# Antibody mutations against a helix-turn-helix protein from Zavarzinia

A glutamate on one of the target's helices sits where both antibody chains meet it, among alanines, a glutamine and a leucine. The target is an HTH cro/C1-type domain-containing protein from Zavarzinia, and the binder is an antibody Fv. Every structure and binding effect described here is computed, not measured.

Target sequence: MSAARALFAVVTALAQARLEKGLTLEAVASRVGVSAQALDQWERRQVMPRLENLFGWARALGMTIRVTSGEDQ

Starting design: VH: QVQLVQSGAEVQKPGASVKVSCKASGYDFDLHGMNWVRQATGQGLEWMGWMLPILGLVGYAQKFQGRVTLTRNTSISTAYMELTSLRSEDTAVYYCATLILKPKGRPTLREYWGQGTLVTVSS VL: DIQLTQSPSSLSASVGDSVTITCRASQGIGKLLAWYQQRPGKVPEVLIYAASTLQSGVPSRFSGSGSGTDFTLTISSLQPEDVATYYCQKRSFGPNTFGQGTRLEIK

Predicted starting complex, target first:
């Protein structure tokens, strides 16, 4: 499994969470501190977010990114 | 074009186990969670658990904790649900389902279901 | 452990009627609620997600509202093909509980 594919899984999960919660691009982008255009590019996987923005994106959706020991690894 | 094709009907005795497969096509299997839901005849829908194939992450409904195991083989885009210590109450149709992000135009969510697998548990 | 309770358990109505089905969550779930239709002999299909967002291809006579603990599915101008069982579901990462279902019949 490549690191890029793992990142795509996270981005897909965050985009799905926004849509499931009925939140607009504008609302989430404002909480992250970026433009709606930037968030749209992330969701479409046209541009990858910087690491700090990835954590901010998760927080804006009420989600947490955690690192754990991988029993499944 | 998205398709989930499940394995065929099973007949099992109480105390046995069953493993239902769900072969996915038409989307990136690794990146989308797979849910398992069952429905006894004439009854409601009951969520059993989910799995994210890329990492093998699972979550189980409390009712099935300890009896259900969700696995996958990413090389053939196939998810599996195994239910052990079967009882007559486990007689049901078992479904796999996945929620897919569709990026066309305005991003939307679309859910796809397998055709269902009847599992009958009788002595 | 979130429980969803639907009302009514069953109902019967005439073509052209407007019907309402409710779903109550045991604790607040924001807008994390979907509505499903399951026609006899068919797999379930999503009508509405995020409490009020109509799934692509679903007729506009279906609408959803609510947030928090109380949610409503409304079917206006009931059609013969709307004979089905309707389920609410909490949709999120993690547990995705279903309501017990509401059976709709046409008289």
């Amino acid at each position: 499994m490549s690191a890029a594919r793992a990142l795509f899984a996270v981005v897909t999960a965050l985009a799905q969470a926004r849509l499931e919660k009925g939140l607009t691009l504008e609302a989430v982008a404002s909480r992250v501190g970026v433009s709606a255009q930037a968030l749209d590019q992330w969701e479409r996987r046209q541009v990858m977010p910087r690491l700090e923005n990835l954590f901010g994106w998760a927080r804006a959706l009420g989600m947490t990114i955690r690192v754990t020991s991988g029993e499944d690894q | 074009q998205v398709q989930l094709v499940q394995s065929g009907a099973e007949v099992q005795k109480p105390g046995a186990s069953v493993k239902v497969s769900c072969k996915a096509s038409g989307y990136d299997f690794d990146l989308h969670g797979m849910n398992w839901v069952r429905q006894a005849t004439g009854q409601g829908l009951e969520w059993m658990g989910w799995m994210l194939p890329i990492l093998g992450l699972v979550g189980y409904a409390q009712k099935f904790q300890g009896r259900v195991t969700l696995t996958r083989n990413t090389s053939i885009s196939t998810a599996y649900m195994e239910l052990t210590s079967l009882r007559s109450e486990d007689t049901a149709v078992y479904y796999c389902a996945t929620l897919i992000l569709k990026p066309k135009g305005r991003p939307t969510l679309r859910e796809y279901w397998g055709q269902g697998t009847l599992v009958t548990v009788s002595s | 452990d979130i429980q969803l309770t639907q009302s009514p358990s069953s109902l019967s109505a005439s073509v052209g009627d407007s019907v309402t089905i409710t779903c109550r969550a045991s604790q607040g779930i924001g807008k994390l609620l979907a509505w499903y239709q399951q026609r006899p002999g068919k797999v379930p299909e999503v009508l509405i997600y995020a409490a009020s967002t109509l799934q692509s291809g679903v007729p506009s006579r279906f609408s959803g509202s609510g947030s928090g603990t109380d949610f409503t599915l409304t079917i206006s101008s009931l059609q013969p093909e709307d004979v089905a069982t309707y389920y609410c579901q909490k949709r999120s990462f993690g547990p995705n509980t279903f309501g017990q279902g509401t059976r709709l019949e046409i008289k």

Numbering is sequential along each chain. Binder residues carry VH or VL, and unprefixed residues are the target's. Each candidate is made from, and compared with, the best design so far, called the working design.

## VH G105L and VL R91E

Problem: Is any binding penalty predicted from VH G105L with VL R91E?

Solution: Yes, a large one, with no reliable pose. The backbone of VH Gly105 originally hydrogen-bonds to Arg44, and VL Arg91 forms a salt bridge with Glu20. Leucine may strain the loop and glutamate may repel Glu20, but their effects cannot be separated here.

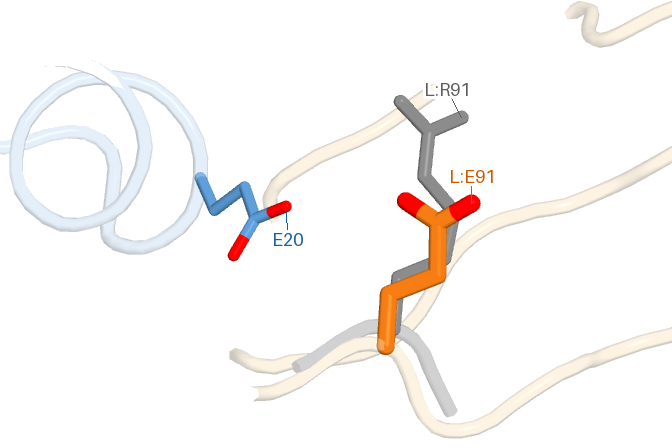
VL R91E beside Glu20, with the old side chain gray, the new one orange and target residues blue. Throughout, dashed lines are the polar contacts of just the one model drawn; the discussion ignores those that don't recur across predictions.

## VL R91I

Problem: Is the binder expected to attach better after VL R91I?

Solution: No, far less well, and it finds no dependable pose. VL Arg91, in CDR-L3, both packs against Glu20 and offsets its charge. Isoleucine probably leaves that carboxylate without a positive partner.

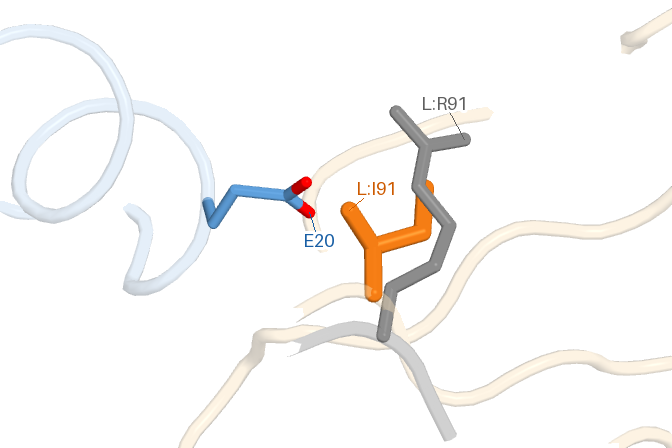
VL R91I laid onto the earlier design's pose, beside Glu20.

## VH P107L

Problem: Characterise the predicted binding outcome of VH P107L.

Solution: Improved binding. In CDR-H3, VH Pro107 only grazes Leu19, Glu43 and Arg44. Leucine packs against Leu19 and Glu43, and VH Leu101 gains contact with Gln16. Longer reach or a freer backbone may help the loop settle. This becomes the working design.

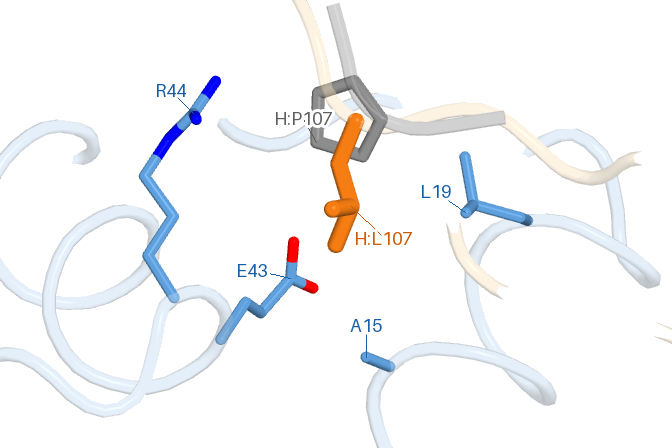
VH P107L with Ala15, Leu19, Glu43 and Arg44.

## VL S92T

Problem: What is the predicted binding outcome of VL S92T?

Solution: No meaningful shift. VL Ser92 brushes Glu20, while threonine makes no lasting contact. VL Arg91 gains packing on Glu20 as VL Phe93 loses Ala13, perhaps an even trade. Serine stays.

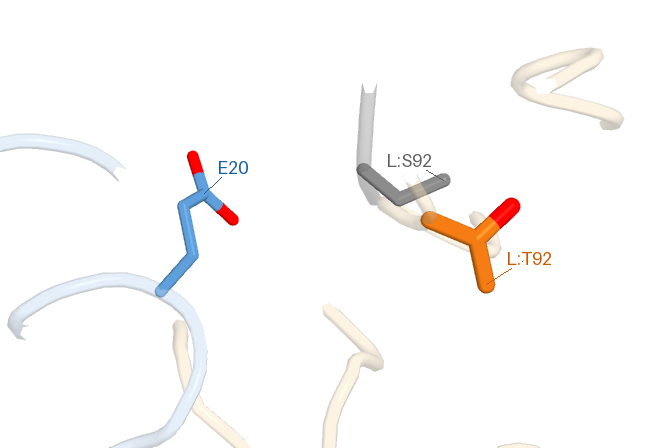
VL S92T near Glu20.

## VH I54L

Problem: Is the VH I54L candidate predicted to outperform the working design at binding?

Solution: No, they perform alike. In CDR-H2, VH Ile54 lies against Met1, Arg5 and Ala9. Leucine, equally hydrophobic, gives up only Ala9, apparently at little cost. Isoleucine stays.

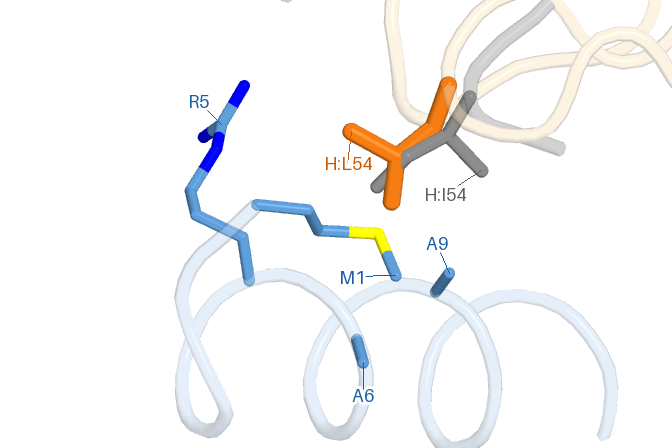
VH I54L with Met1, Arg5, Ala6 and Ala9.

## VH H32Y, VH L107P and VL G94N

Problem: Do VH H32Y, VH L107P and VL G94N reduce predicted affinity?

Solution: Yes, it seems to decrease. VH Tyr32 packs on Thr12, which histidine only grazes, but VH Pro107 trades Leu19 and Glu43 for Arg44. VH Leu101 loses Thr12, Ala15 and Gln16, and neither residue at VL 94 makes steady contact. Undoing the earlier leucine gain is a plausible cause, though the other mutations may contribute.

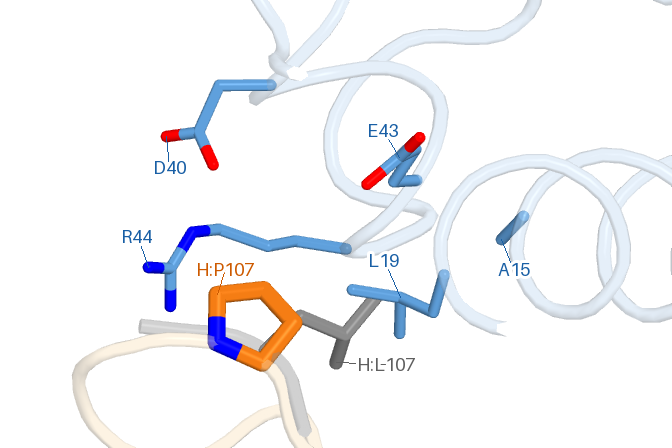
VH L107P with Ala15, Leu19, Asp40, Glu43 and Arg44.

## VH L107T

Problem: Is any binding penalty predicted from VH L107T?

Solution: None, and no bonus either. Threonine keeps Leu19 but loses Glu43, and VH Pro103 loses its backbone hydrogen bond to Arg44. New contacts, including a salt bridge from VH Asp28 to Arg45, may compensate. Leucine's full length seems unnecessary, though it stays.

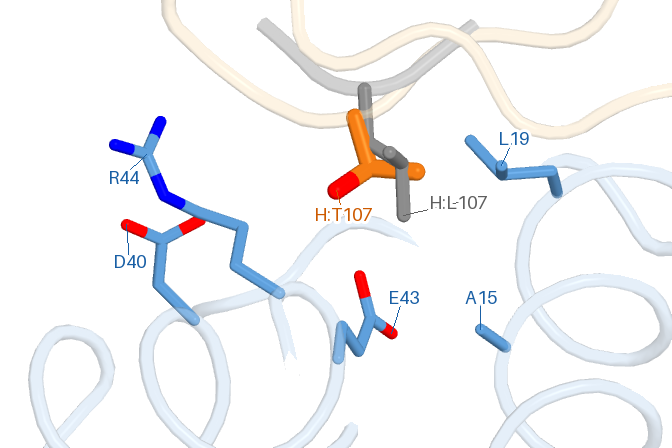
VH L107T with Ala15, Leu19, Asp40, Glu43 and Arg44.

## VH L31I, VH L109I and VL L32S

Problem: Is the binder expected to attach better after VH L31I, VH L109I and VL L32S?

Solution: Yes, it attaches better. VH Ile31 keeps leucine's packing on Phe8 and Ala9, while VH Ile109 keeps Leu19 but releases Gln16 and Glu20. VL Ser32 only skims Glu20 and Lys21, where leucine packs. VH Leu52 takes over Ala9 from VH Ile54, and VL Ala50 reaches Glu20.

Less hydrophobic bulk beside charged residues may help, but no mutation can be credited alone. All three enter the working design.

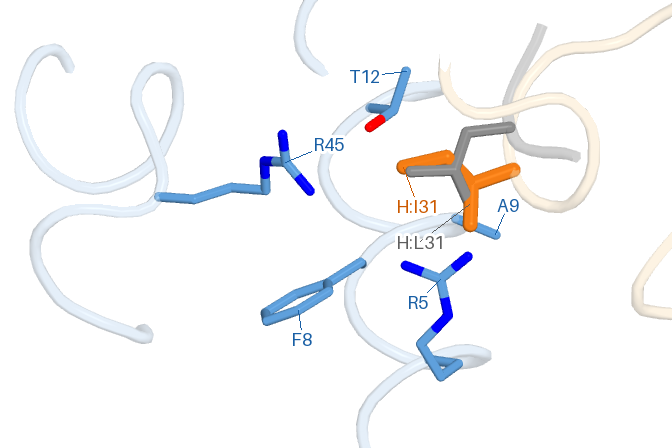
VH L31I with Arg5, Phe8, Ala9, Thr12 and Arg45.

## VH L101Y and VH T108L

Problem: Characterise the predicted binding outcome of VH L101Y with VH T108L.

Solution: Impaired binding. Tyrosine keeps leucine's contacts with Thr12, Ala15 and Gln16, adds Leu19 and hydrogen-bonds to the Glu43 backbone. VH 108 barely meets Leu19 either way. However, VH Leu107 shifts from Leu19 toward Arg44, and VH Leu52 loses Ala9. The ring may crowd its neighbours, though the contacts give no clear explanation.

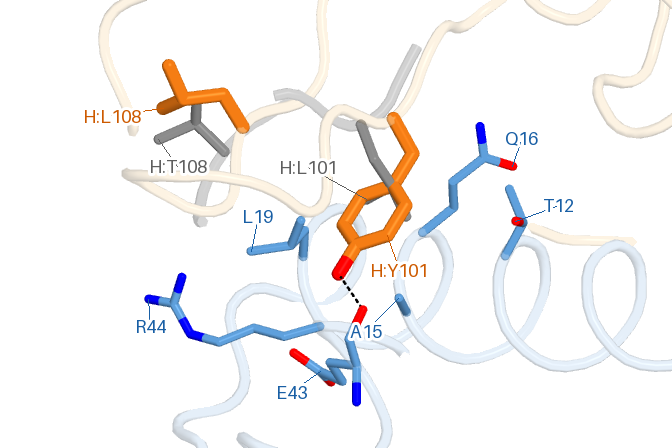
VH L101Y and VH T108L with Thr12, Ala15, Gln16, Leu19, Glu43 and Arg44.

## VH D28N and VL S32Y

Problem: What is the predicted binding outcome of VH D28N with VL S32Y?

Solution: A large reduction. Neutral VH Asn28 loses aspartate's salt bridge to Arg5. VL Tyr32 packs against Glu20 and Lys21, which serine skims, and hydrogen-bonds to Lys21. The lost charge, the added bulk or both could be responsible.

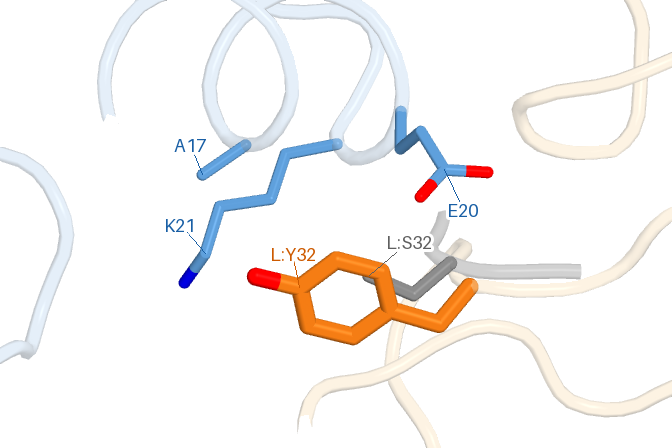
VL S32Y with Ala17, Glu20 and Lys21.

## VH D30E

Problem: Is the VH D30E candidate predicted to outperform the working design at binding?

Solution: No, they perform alike. Either acid at this CDR-H1 position forms a salt bridge with Arg5, so the extra length appears immaterial. Aspartate stays.

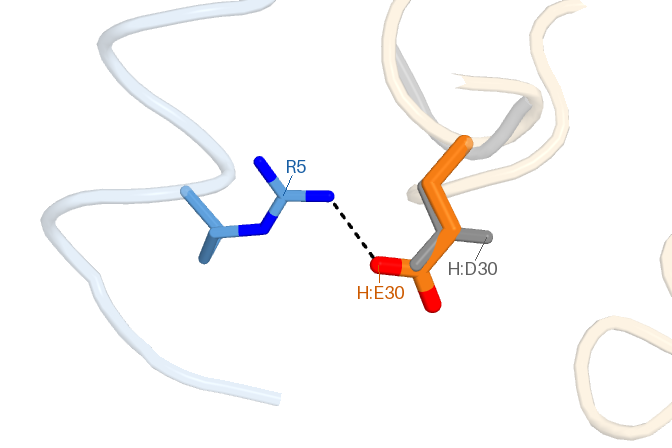
VH D30E beside Arg5.

## VH L55G, VH L99D and VL S32N

Problem: Do VH L55G, VH L99D and VL S32N reduce predicted affinity?

Solution: No, it seems steady. VH Gly55 gives up only faint contacts with Met1 and Ala6. VH Asp99 still hydrogen-bonds to Gln16, but replaces leucine's packing with a like charge near Glu20. VL Asn32 packs on Lys21, and VL Tyr49 gains Leu19. Gains may offset losses, and the working design stands.

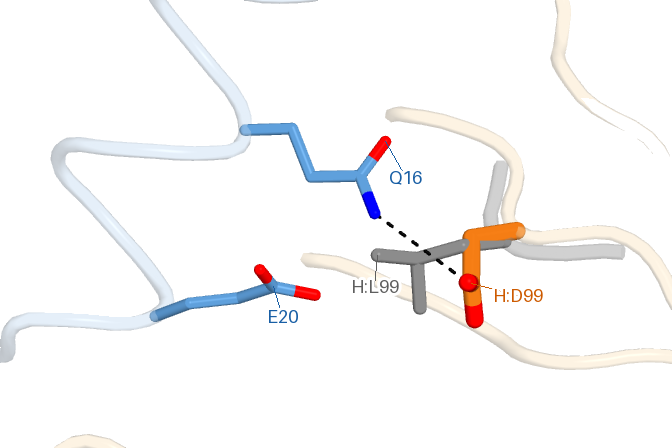
VH L99D with Gln16 and Glu20.

## VL R91K

Problem: Is any binding penalty predicted from VL R91K?

Solution: None, and no bonus either. Lysine only grazes Glu20 in place of arginine's salt bridge, and VL Ala50 loses Glu20. Given the isoleucine result, nearby positive charge seems to matter more than an exact bridge. Arginine stays.

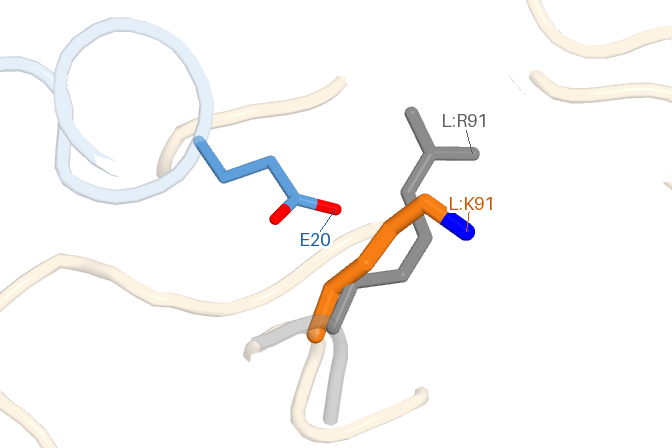
VL R91K beside Glu20.

## VH H32Q

Problem: Is the binder expected to attach better after VH H32Q?

Solution: No, about as before. Histidine and glutamine both just brush Thr12 and Gln16, so this polar swap probably changes little, although VL Ala50 loses Glu20. Histidine stays.

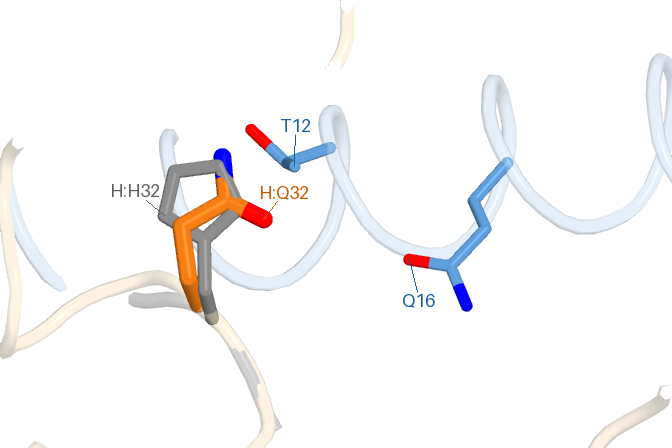
VH H32Q near Thr12 and Gln16.

## VH H32N, VH L99D and VH T108I

Problem: Characterise the predicted binding outcome of VH H32N, VH L99D and VH T108I.

Solution: Essentially unchanged binding. VH 32 and VH 108 remain peripheral, and VH Asp99 again hydrogen-bonds to Gln16 close to Glu20's like charge. VL Tyr49 gains Leu19 as VH Leu107 loses it, and VH Pro103 loses its bond to Arg44. Aspartate appears tolerated in both combinations, but nothing is carried forward.

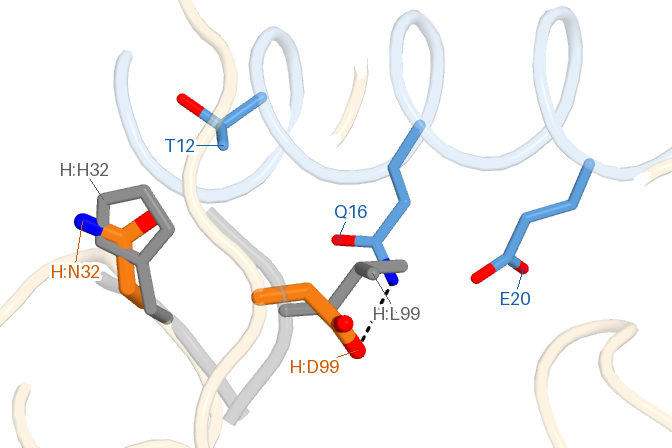
VH L99D and VH H32N with Thr12, Gln16 and Glu20.

## VH K102Y and VL S92A

Problem: What is the predicted binding outcome of VH K102Y with VL S92A?

Solution: An improvement. Where serine brushes Glu20, VL Ala92 makes a backbone hydrogen bond to it and packs on Lys21. VH 102 has no steady contact either way, but VH Pro103 and VH Leu107 gain packing on Arg44 while VH Leu101 loses Gln16.

Alanine may let CDR-L3 sit closer, and tyrosine may act through loop shape; neither is tested alone. Both join the working design.

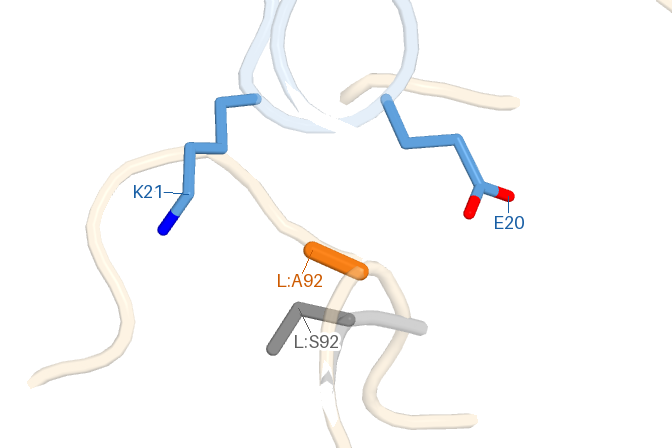
VL S92A with Glu20 and Lys21.

## VH I31M, VH K104E and VH G105K

Problem: Is the candidate with VH I31M, VH K104E and VH G105K predicted to outperform the working design?

Solution: No, it underperforms. VH Met31 keeps isoleucine's contacts with Arg5, Phe8 and Ala9. VH Glu104 gains a backbone hydrogen bond to Arg44, and VH Lys105 keeps glycine's. Yet VH Leu99 loses Glu20 and its bond to Gln16, and VH Leu101 trades Thr12 for Gln16. CDR-H3 may be displaced, though no single mutation can be blamed.

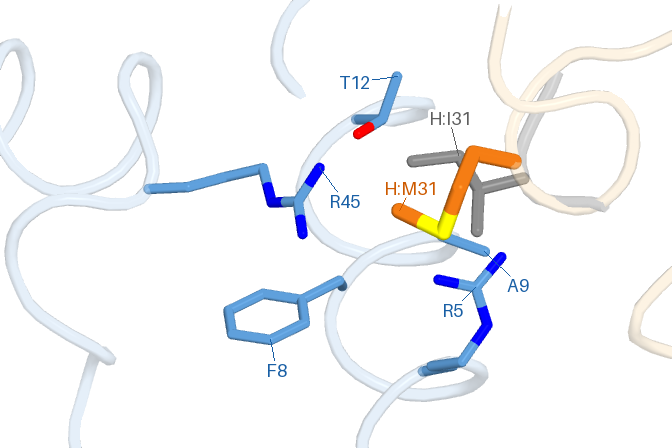
VH I31M with Arg5, Phe8, Ala9, Thr12 and Arg45.

## VH D28E

Problem: Does VH D28E reduce predicted affinity?

Solution: No, it seems steady. The longer acid keeps the salt bridge to Arg5 and also reaches Arg45, while VL Ala92 loses its hydrogen bond to Glu20. These changes may cancel, and aspartate stays.

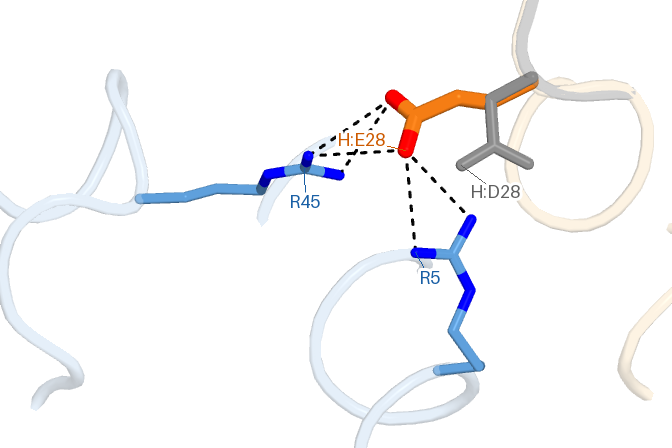
VH D28E with Arg5 and Arg45.

## What this target wants from a binder

The best design carries VH L31I, K102Y, P107L and L109I, with VL L32S and S92A. It is predicted to bind far better than the start, with a confidently modelled interface.

Final design: VH: QVQLVQSGAEVQKPGASVKVSCKASGYDFDIHGMNWVRQATGQGLEWMGWMLPILGLVGYAQKFQGRVTLTRNTSISTAYMELTSLRSEDTAVYYCATLILYPKGRLTIREYWGQGTLVTVSS VL: DIQLTQSPSSLSASVGDSVTITCRASQGIGKSLAWYQQRPGKVPEVLIYAASTLQSGVPSRFSGSGSGTDFTLTISSLQPEDVATYYCQKRAFGPNTFGQGTRLEIK

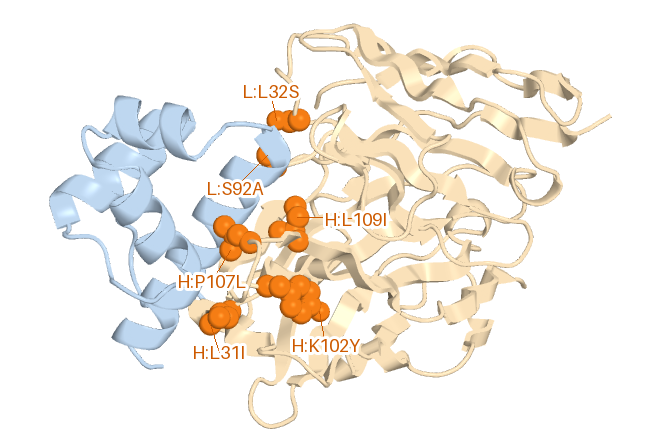
The final complex, with the target pale blue, the binder pale orange and side chains that differ from the start as orange spheres.

The predictions favor charge complementarity at both ends of the site: arginine or lysine at VL 91 facing Glu20, and either acid at VH 28 and VH 30 facing Arg5.

Between them, they favor hydrophobic packing, with VH Ile31 on Phe8 and Ala9, VH Ile54 near Met1, VH Leu101 on Thr12 and Ala15, and VL Phe93 on Ala13, Ala17 and Met63. VH Leu107 and VH Ile109 cover Leu19, and threonine also serves at VH 107. Small residues at VL 32 and VL 92 appear to suit Glu20 and Lys21, while the CDR-H3 backbone holds Arg44.

The predictions argue most directly against isoleucine at VL 91 and proline at VH 107. On evidence from combined mutations only, they also discourage an acid at VL 91, neutralising VH 28, replacing VH Gly105, and tyrosine at VH 101 or VL 32, even where it adds contacts.